Mutating a nanobody against DNA ligase-1

The target was DNA ligase-1 from Bacillales, possibly a single domain of it: MFVKPMLMTEHAQPFDDDNYIFEPLIDGHRLQLSFIHSKPKLYTKHCNDVTRQYPELHNVPLREPADVLLDGEVAYVNPDSGVFDYRVLQERYRIKKEPTIREAKRTNPIIFFVFDLLYYNGLDMRKQPLLERKRLLNMVLEDNAYFKKMQYVEREGSALFDLVKSSELEGVACKRKDSIYMEGKQEDWMQVLNREYKHLAM

The starting nanobody, numbered sequentially like the target and not by an antibody scheme, was: QVQLQESGGGLVQAGGSLRLSCAASGTLFFLLPFGWYRQAPGKERELVAGITSSGSTNYADSVKSRFTISRDNAKNTVYLQMNSLKPEDTAVYYCAAGLHILLRYNYWGQGTQVTVSS

Structure prediction before any mutation:
Amino acid sequence: MFVKPMLMTEHAQPFDDDNYIFEPLIDGHRLQLSFIHSKPKLYTKHCNDVTRQYPELHNVPLREPADVLLDGEVAYVNPDSGVFDYRVLQERYRIKKEPTIREAKRTNPIIFFVFDLLYYNGLDMRKQPLLERKRLLNMVLEDNAYFKKMQYVEREGSALFDLVKSSELEGVACKRKDSIYMEGKQEDWMQVLNREYKHLAM
Amino acid sequence: QVQLQESGGGLVQAGGSLRLSCAASGTLFFLLPFGWYRQAPGKERELVAGITSSGSTNYADSVKSRFTISRDNAKNTVYLQMNSLKPEDTAVYYCAAGLHILLRYNYWGQGTQVTVSS
Repeated sequence: MFVKPMLMTEHAQPFDDDNYIFEPLIDGHRLQLSFIHSKPKLYTKHCNDVTRQYPELHNVPLREPADVLLDGEVAYVNPDSGVFDYRVLQERYRIKKEPTIREAKRTNPIIFFVFDLLYYNGLDMRKQPLLERKRLLNMVLEDNAYFKKMQYVEREGSALFDLVKSSELEGVACKRKDSIYMEGKQEDWMQVLNREYKHLAM
Repeated sequence: QVQLQESGGGLVQAGGSLRLSCAASGTLFFLLPFGWYRQAPGKERELVAGITSSGSTNYADSVKSRFTISRDNAKNTVYLQMNSLKPEDTAVYYCAAGLHILLRYNYWGQGTQVTVSS
């Protein structure tokens, strides 16, 4: 199962607003994970099947058996430096042969940072408000070595942006609490970029 | 910026107890995982205890059952309760913090000396 992703518009400055939640941006690739009848399928934002490239994501850590469509960002975090390395992620994306994929998982495992739940046990969640989708996501998915649910901050976008800058991260996503999930660029989802951020290997 | 200040170190007899405090300045304390590290003279800095933003904890084997990490989000403070102290626990203890999405700690305190006499 794949749906056309919701995308962010640009916003120039950090802000505080009770109608919004705020999340750090992840320096990686947009990814949808379909787990229906215990069958994992992984798709890029352009619907390219990357299921084989990320075997560490095939066992979805659900508290109870369920059918889900997860939305998030896959990235590589160097365990020594603790920073994102987009070049290593691109290497994982390009590897097609099974022995090489298995070696790359051992040496350079990725993390899927999950920020949305679009489908749950026959229910299309996209018409539900973002906070309801977040509530259900938190109830059904557990964190593990490869899956991490995005934490978010209500109202305090400027404070999160200051933490993002001091942590040398890419920026902040700004999402309306009541937003429904719609394809393409939507004004309900904005990003504020850290102009000082430097992408590794780019 | 996040600034961290340790306190509560000092001299204690073997078998005694100390409680270290780490006061964090800045906002959004509830988002931050924390760790306590220690460094004895001539040794590498080692992780002693960690606590996630949700309150889950982990410990080095050498301190399990003797040390307890905790957090008070209302006071923006992290604690390390150290019981049954041994001379081997003598070190400078550092508080560290980071963001959930990173594998590293970005913010470090200046450290507090703990000395356990035999």

All structures and binding outcomes here were computed predictions, and none was measured in an experiment.

The first variant carried F30L+L102N. In the starting nanobody, F30 in CDR1 rested against target V153, and L102 in CDR3 lay against target F84 and L169. The variant scored below the start, which remained the current lead. L30 made no lasting contact, while N102 kept both neighbours, reached target G82 and hydrogen-bonded to the backbone of target S167. Binder I101 lost touch with target F84. Poorer hydrophobic packing may have outweighed the new bond, but neither mutation could be singled out.

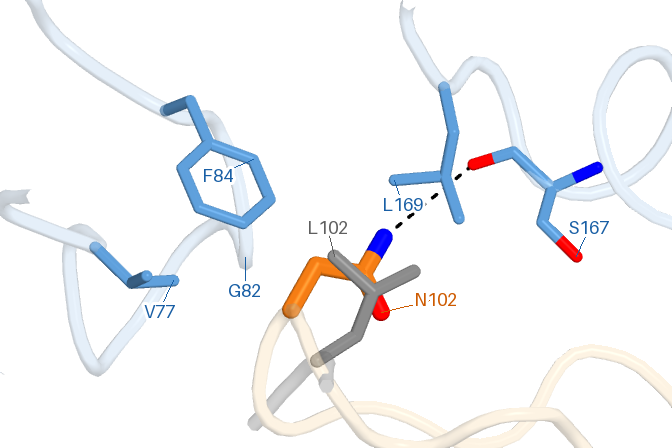
L102N, with the old side chain in gray, the new one in orange, and target V77, G82, F84, S167 and L169 in blue. The close-ups each come from a single predicted structure, whose polar contacts are dashed; some don't hold up in repeat predictions, and the text doesn't count them.

P33N changed a CDR1 proline that had no consistent contact with the target. Predicted binding was improved, and the variant became the current lead. N33 did not engage the target either, but binder L32 now met target L163, binder L99 met target P24, and binder L102 met target V83. Proline restricts the backbone, so replacing it may have let the loops settle differently.

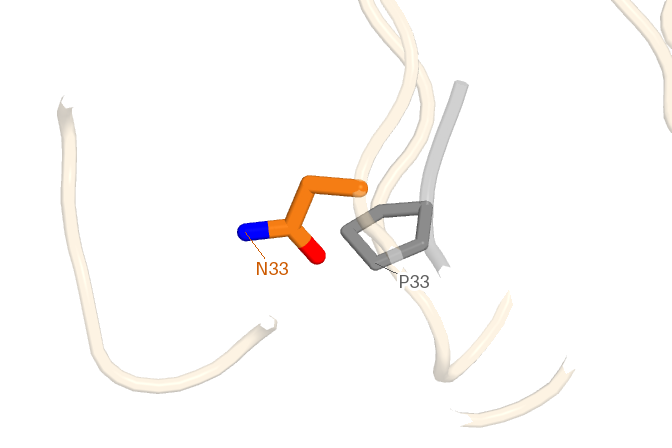
P33N, with no target residue near enough to be drawn.

L32S+L99D replaced two leucines that both touched target L163, with L99 in CDR3 also touching target P24. The pair came out far behind in the prediction and was dropped. The variant could not be placed reliably on the target, so its contacts were unknown. Polar serine and charged aspartate probably suited this hydrophobic patch poorly, although their shares of the loss could not be separated.

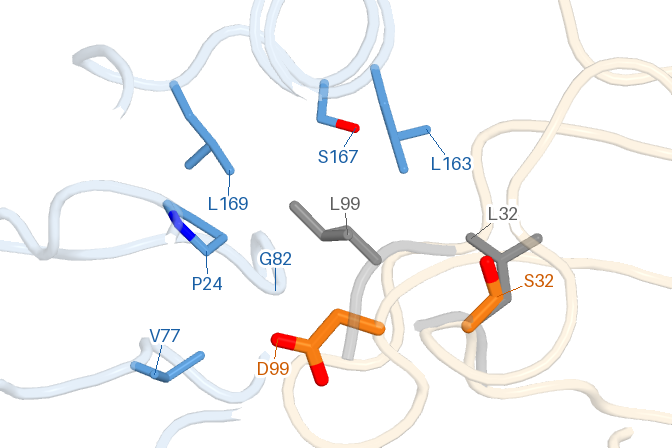
L32S+L99D laid onto the earlier design's pose, with target P24, V77, G82, L163, S167 and L169.

R104L exchanged a CDR3 arginine that formed a salt bridge with target E168, hydrogen-bonded to the backbone of target S167 and lay along target G82 and V83. It was inferior by the score and was not kept. The leucine sat against target D80, S81 and G82, and binder L102 lost target V83 and F84. The likely cost was that a hydrocarbon side chain could replace neither of the arginine's polar interactions.

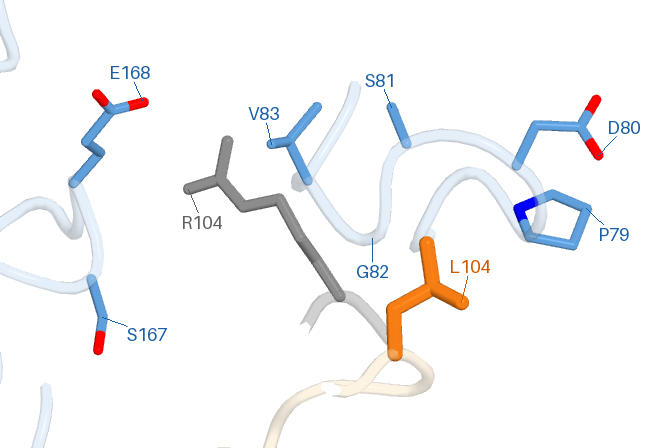
R104L with target P79 to V83, S167 and E168.

In L28D+S53A, the CDR1 leucine had been nestled among target V153, A159, L160 and L163, and the CDR2 serine had hydrogen-bonded to target Q151. Predicted binding was reduced, and the current lead stood. D28 retained only V153 of those four partners and lay near the like charge of target E156, while A53 only grazed target Q151. Lost packing, charge repulsion and the missing hydroxyl could each have contributed.

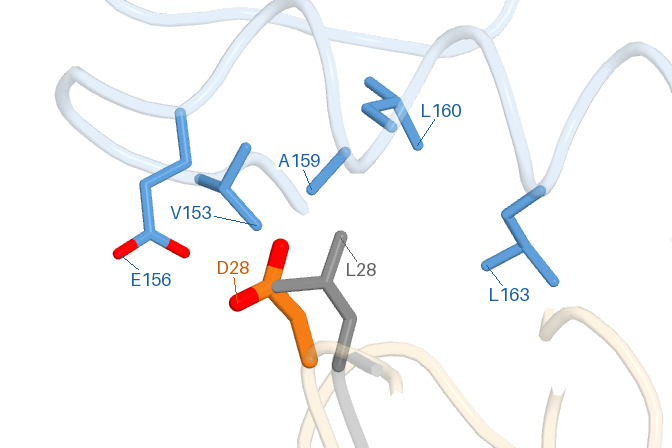
L28D with target V153, E156, A159, L160 and L163.

L103G removed a CDR3 side chain that touched target V77 and G82, at a position whose backbone hydrogen-bonded to that of G82. Predicted binding was essentially unchanged, and the leucine was retained. Glycine gave up the packing but preserved the hydrogen bond, which suggested that the main chain mattered more here than the side chain.

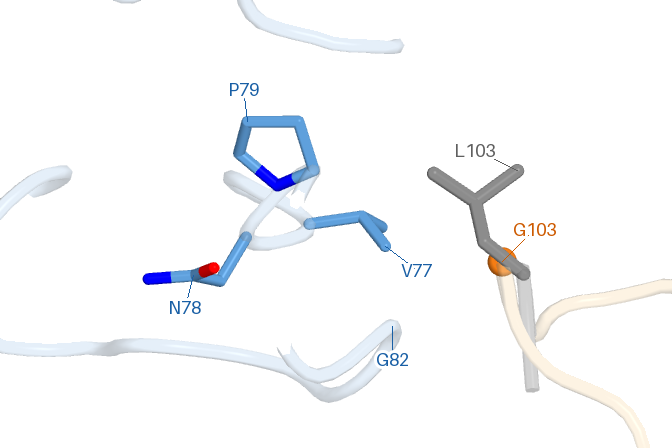
L103G with target V77, N78, P79 and G82.

L99M+R104K altered the leucine against target P24 and L163 and the arginine paired with target E168. This variant came out ahead in the prediction and became the current lead, with P33N carried along. M99 kept both contacts and extended to target S167 and L169. K104 preserved the salt bridge and, while losing the bond to target S167, made a backbone hydrogen bond with target G82. Flexible methionine may have filled the hydrophobic surface more fully while lysine conserved the charge, but neither was tested alone.

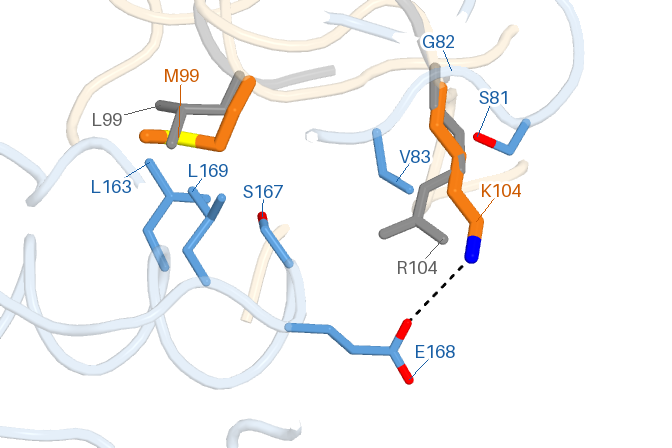
L99M+R104K with target S81 to V83, L163 and S167 to L169.

L28R+I101L changed two residues in hydrophobic surroundings. Binder L28 touched target V153, A159, L160 and L163, and binder I101 in CDR3 sat among target P24, I26, F84, F113 and L169. The variant scored far below the current lead and was discarded. No dependable binding arrangement emerged. Arginine may have been too long and charged for its patch, and leucine, branched differently from isoleucine, may have fitted the pocket poorly. Either or both could have been responsible.

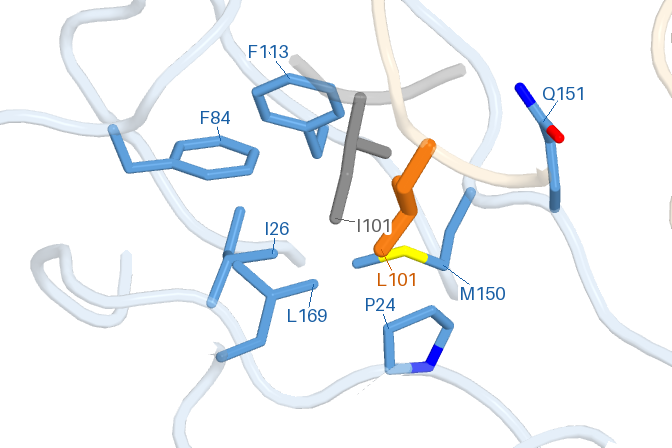
I101L with target P24, I26, F84, F113 and L169.

Y107H replaced a tyrosine at the end of CDR3 that leaned on target L163 and S166 and hydrogen-bonded to target S166, S167 and the L163 backbone. It scored about level with the current lead and was not adopted. Histidine kept only the packing against target S166. The tyrosine's hydrogen bonds apparently added little, perhaps because water can satisfy such groups about as well.

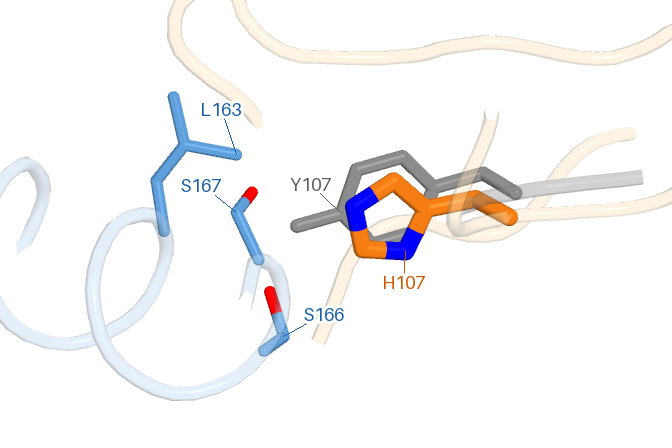
Y107H with target L163, S166 and S167.

H100K changed a CDR3 histidine that only brushed target P24 and Q151. It came out behind in the prediction, so the histidine stayed. The lysine gained a salt bridge with target D143 and a hydrogen bond to the backbone of target K149. However, binder L102 lost target V83 and F84, and binder L103 lost its backbone bond to target G82. Reaching the new partners may have drawn the loop away from its old ones.

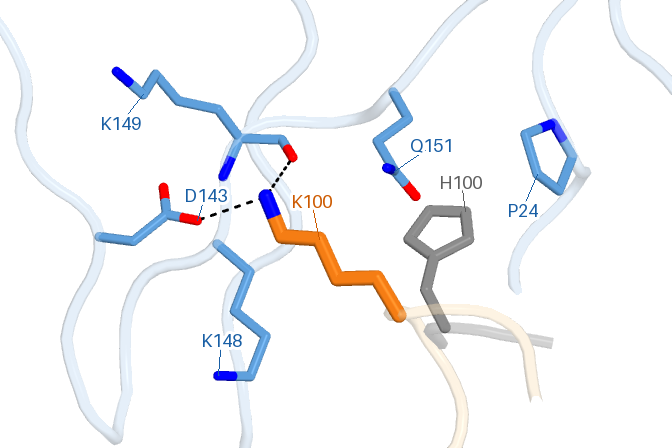
H100K with target P24, D143, K148, K149 and Q151.

L102T+Y107H replaced the leucine against target V83, F84 and L169, together with the tyrosine bonded to target L163, S166 and S167. The combination was superior by the score and became the current lead. T102 touched only target F84, H107 met target S166 and hydrogen-bonded to S167, and binder N106 gained hydrogen bonds to target E168 and the S167 backbone. Since Y107H alone had been neutral, the gain pointed to L102T, by itself or in concert with the histidine. The smaller threonine may have let the loop seat N106 better.

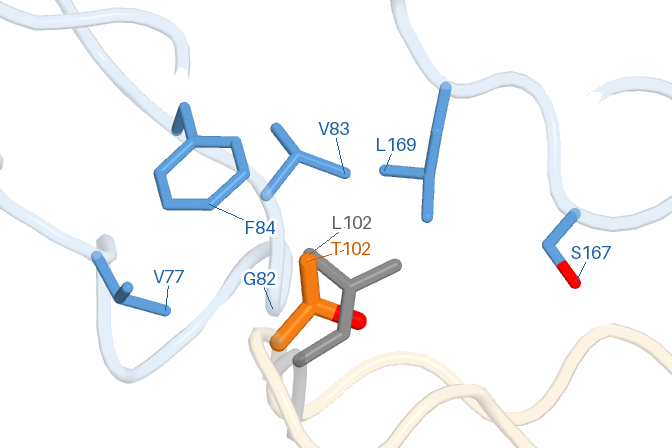
L102T with target V77, G82, V83, F84, S167 and L169.

L103K+N106K put two lysines into CDR3. L103 had touched target V77 and G82, and N106 had hydrogen-bonded to target S167 and E168. Predicted binding was greatly reduced, and both were dropped. K106 formed a salt bridge with target E168, but binder K104 lost its own, and K103 lacked the backbone bond to target G82. K104 and K106 may have competed for one carboxylate, though the two mutations were not separated.

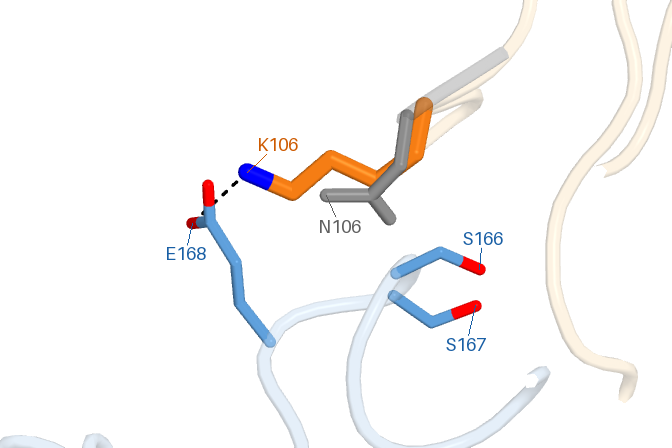
N106K with target S166, S167 and E168.

N106R changed only that asparagine, with its bonds to target E168 and the S167 backbone. It scored far below the current lead and was rejected. Arginine kept the backbone bond and made a salt bridge with target E168, yet binder T102 came off target F84 and binder L103 came off target G82. As with lysine, a long positive side chain here seemed to displace the rest of CDR3.

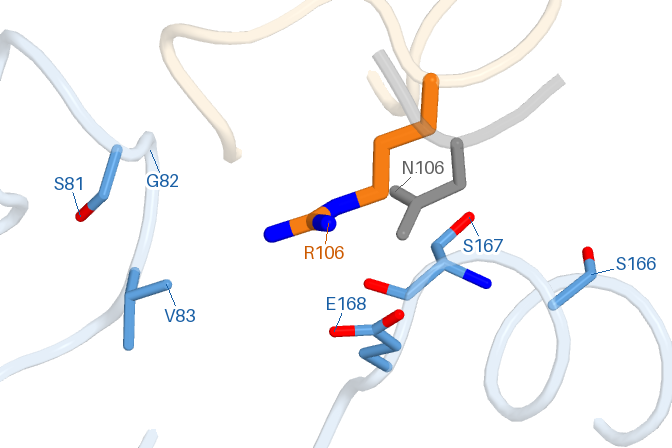
N106R with target S81 to V83 and S166 to E168.

L103T+N106D again altered the leucine on target V77 and G82 and the asparagine bonded to target S167 and E168. The result was inferior by the score, leaving the current lead in place. T103 held the backbone bond to target G82 without the packing. D106 lost both hydrogen bonds and brought a negative charge near target E168. Because glycine had been tolerated at 103 in an earlier design, the aspartate was the likelier cause, though it was not isolated.

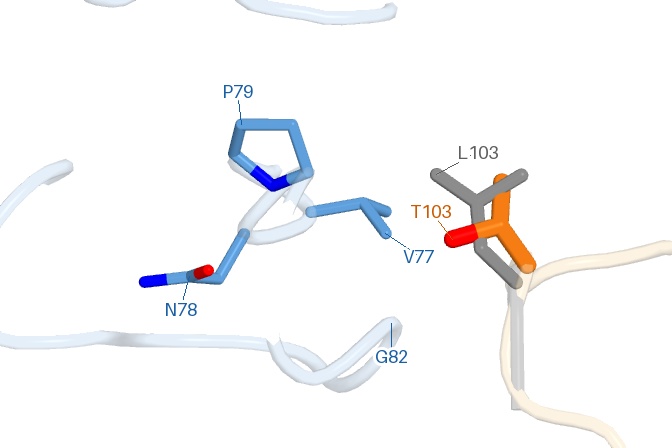
L103T with target V77, N78, P79 and G82.

L32R replaced the CDR1 leucine resting on target L163. Predicted binding was reduced, and the mutation was set aside. Arginine hardly reached target L163, and the hydrogen bonds from binder N106 to target E168 and from binder H107 to target S167 disappeared. The leucine may have helped hold the nanobody against this target helix.

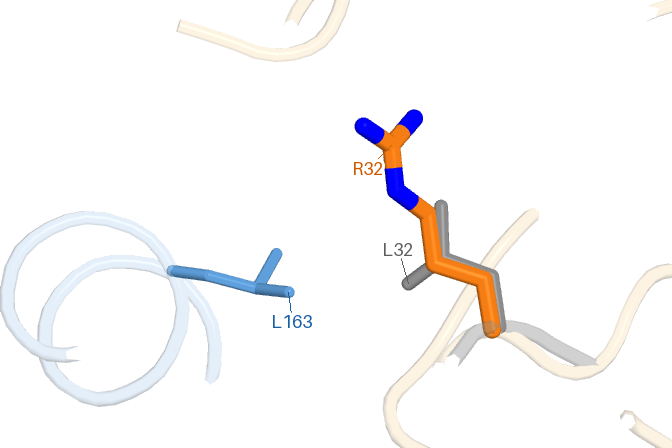
L32R with target L163.

L32Y put an aromatic ring in place of the same leucine on target L163. The variant came out far behind in the prediction, and leucine stayed. Tyrosine still touched target L163, but binder N106 lost both hydrogen bonds and binder H107 lost its bond to target S167. Contact alone was evidently not enough, and the bulky ring may have shifted the neighbouring CDR3.

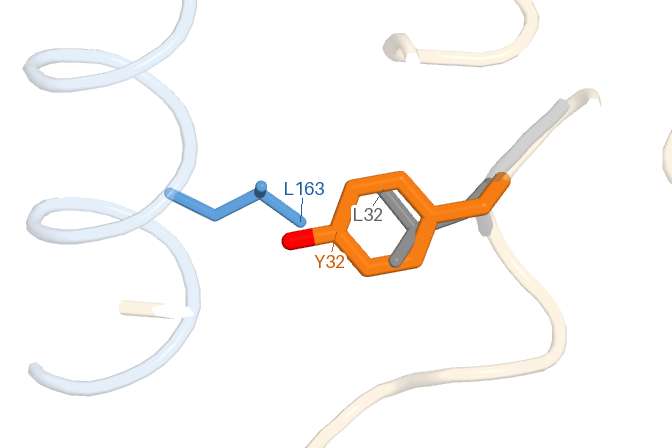
L32Y with target L163.

L31Y enlarged a CDR1 residue that touched only target Q151. It scored below the current lead and was not carried forward. Tyrosine hydrogen-bonded to the backbone of target Q151 and spread over target Y152, V153, L160 and L163. Meanwhile binder M99 lost target P24, binder T102 lost target F84, and binder L103 lost its backbone bond to target G82. The gains in CDR1 probably came at the expense of the fit of CDR3.

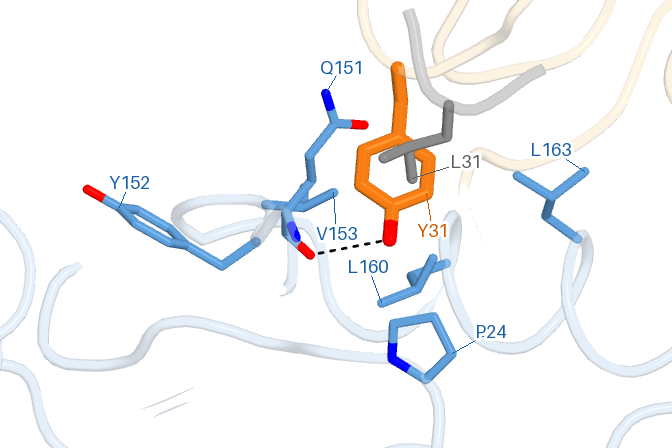
L31Y with target P24, Q151, Y152, V153, L160 and L163.

The best design overall carried P33N+L99M+L102T+R104K+Y107H and scored far above the start, with a confidently predicted interface. Its sequence was: QVQLQESGGGLVQAGGSLRLSCAASGTLFFLLNFGWYRQAPGKERELVAGITSSGSTNYADSVKSRFTISRDNAKNTVYLQMNSLKPEDTAVYYCAAGMHITLKYNHWGQGTQVTVSS

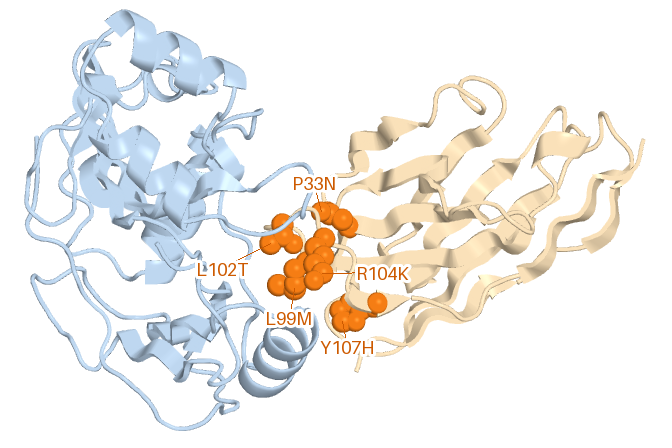
The final complex, with the target in pale blue, the binder in pale orange and the side chains that differ from the start as orange spheres.

The predictions favored a binder that covered this target's hydrophobic surface with nonpolar, nonaromatic side chains. Binder I101 occupied the pocket of target P24, I26, F84, F113 and L169, while binder L28, L32 and M99 converged on target L163. Leucine was preferred to the larger residues tried at 31 and 32. The evidence for 28, 99 and 101 came only from contacts and paired mutations. Away from the contact surface, asparagine was preferred to proline at 33.

Around that core, the predictions favored a positive residue at binder 104 facing target E168, a neutral asparagine at 106 bonding to target S167 and E168, and a compact threonine at 102 alongside H107. Binder 103 tolerated glycine with its backbone bond to target G82 intact, and 107 accepted tyrosine or histidine. They disfavored charges on the hydrophobic patch, charged replacements at 106, and longer or bulkier residues such as K100 and Y31, whose new contacts coincided with CDR3 losing some of its hold on target G82 and F84.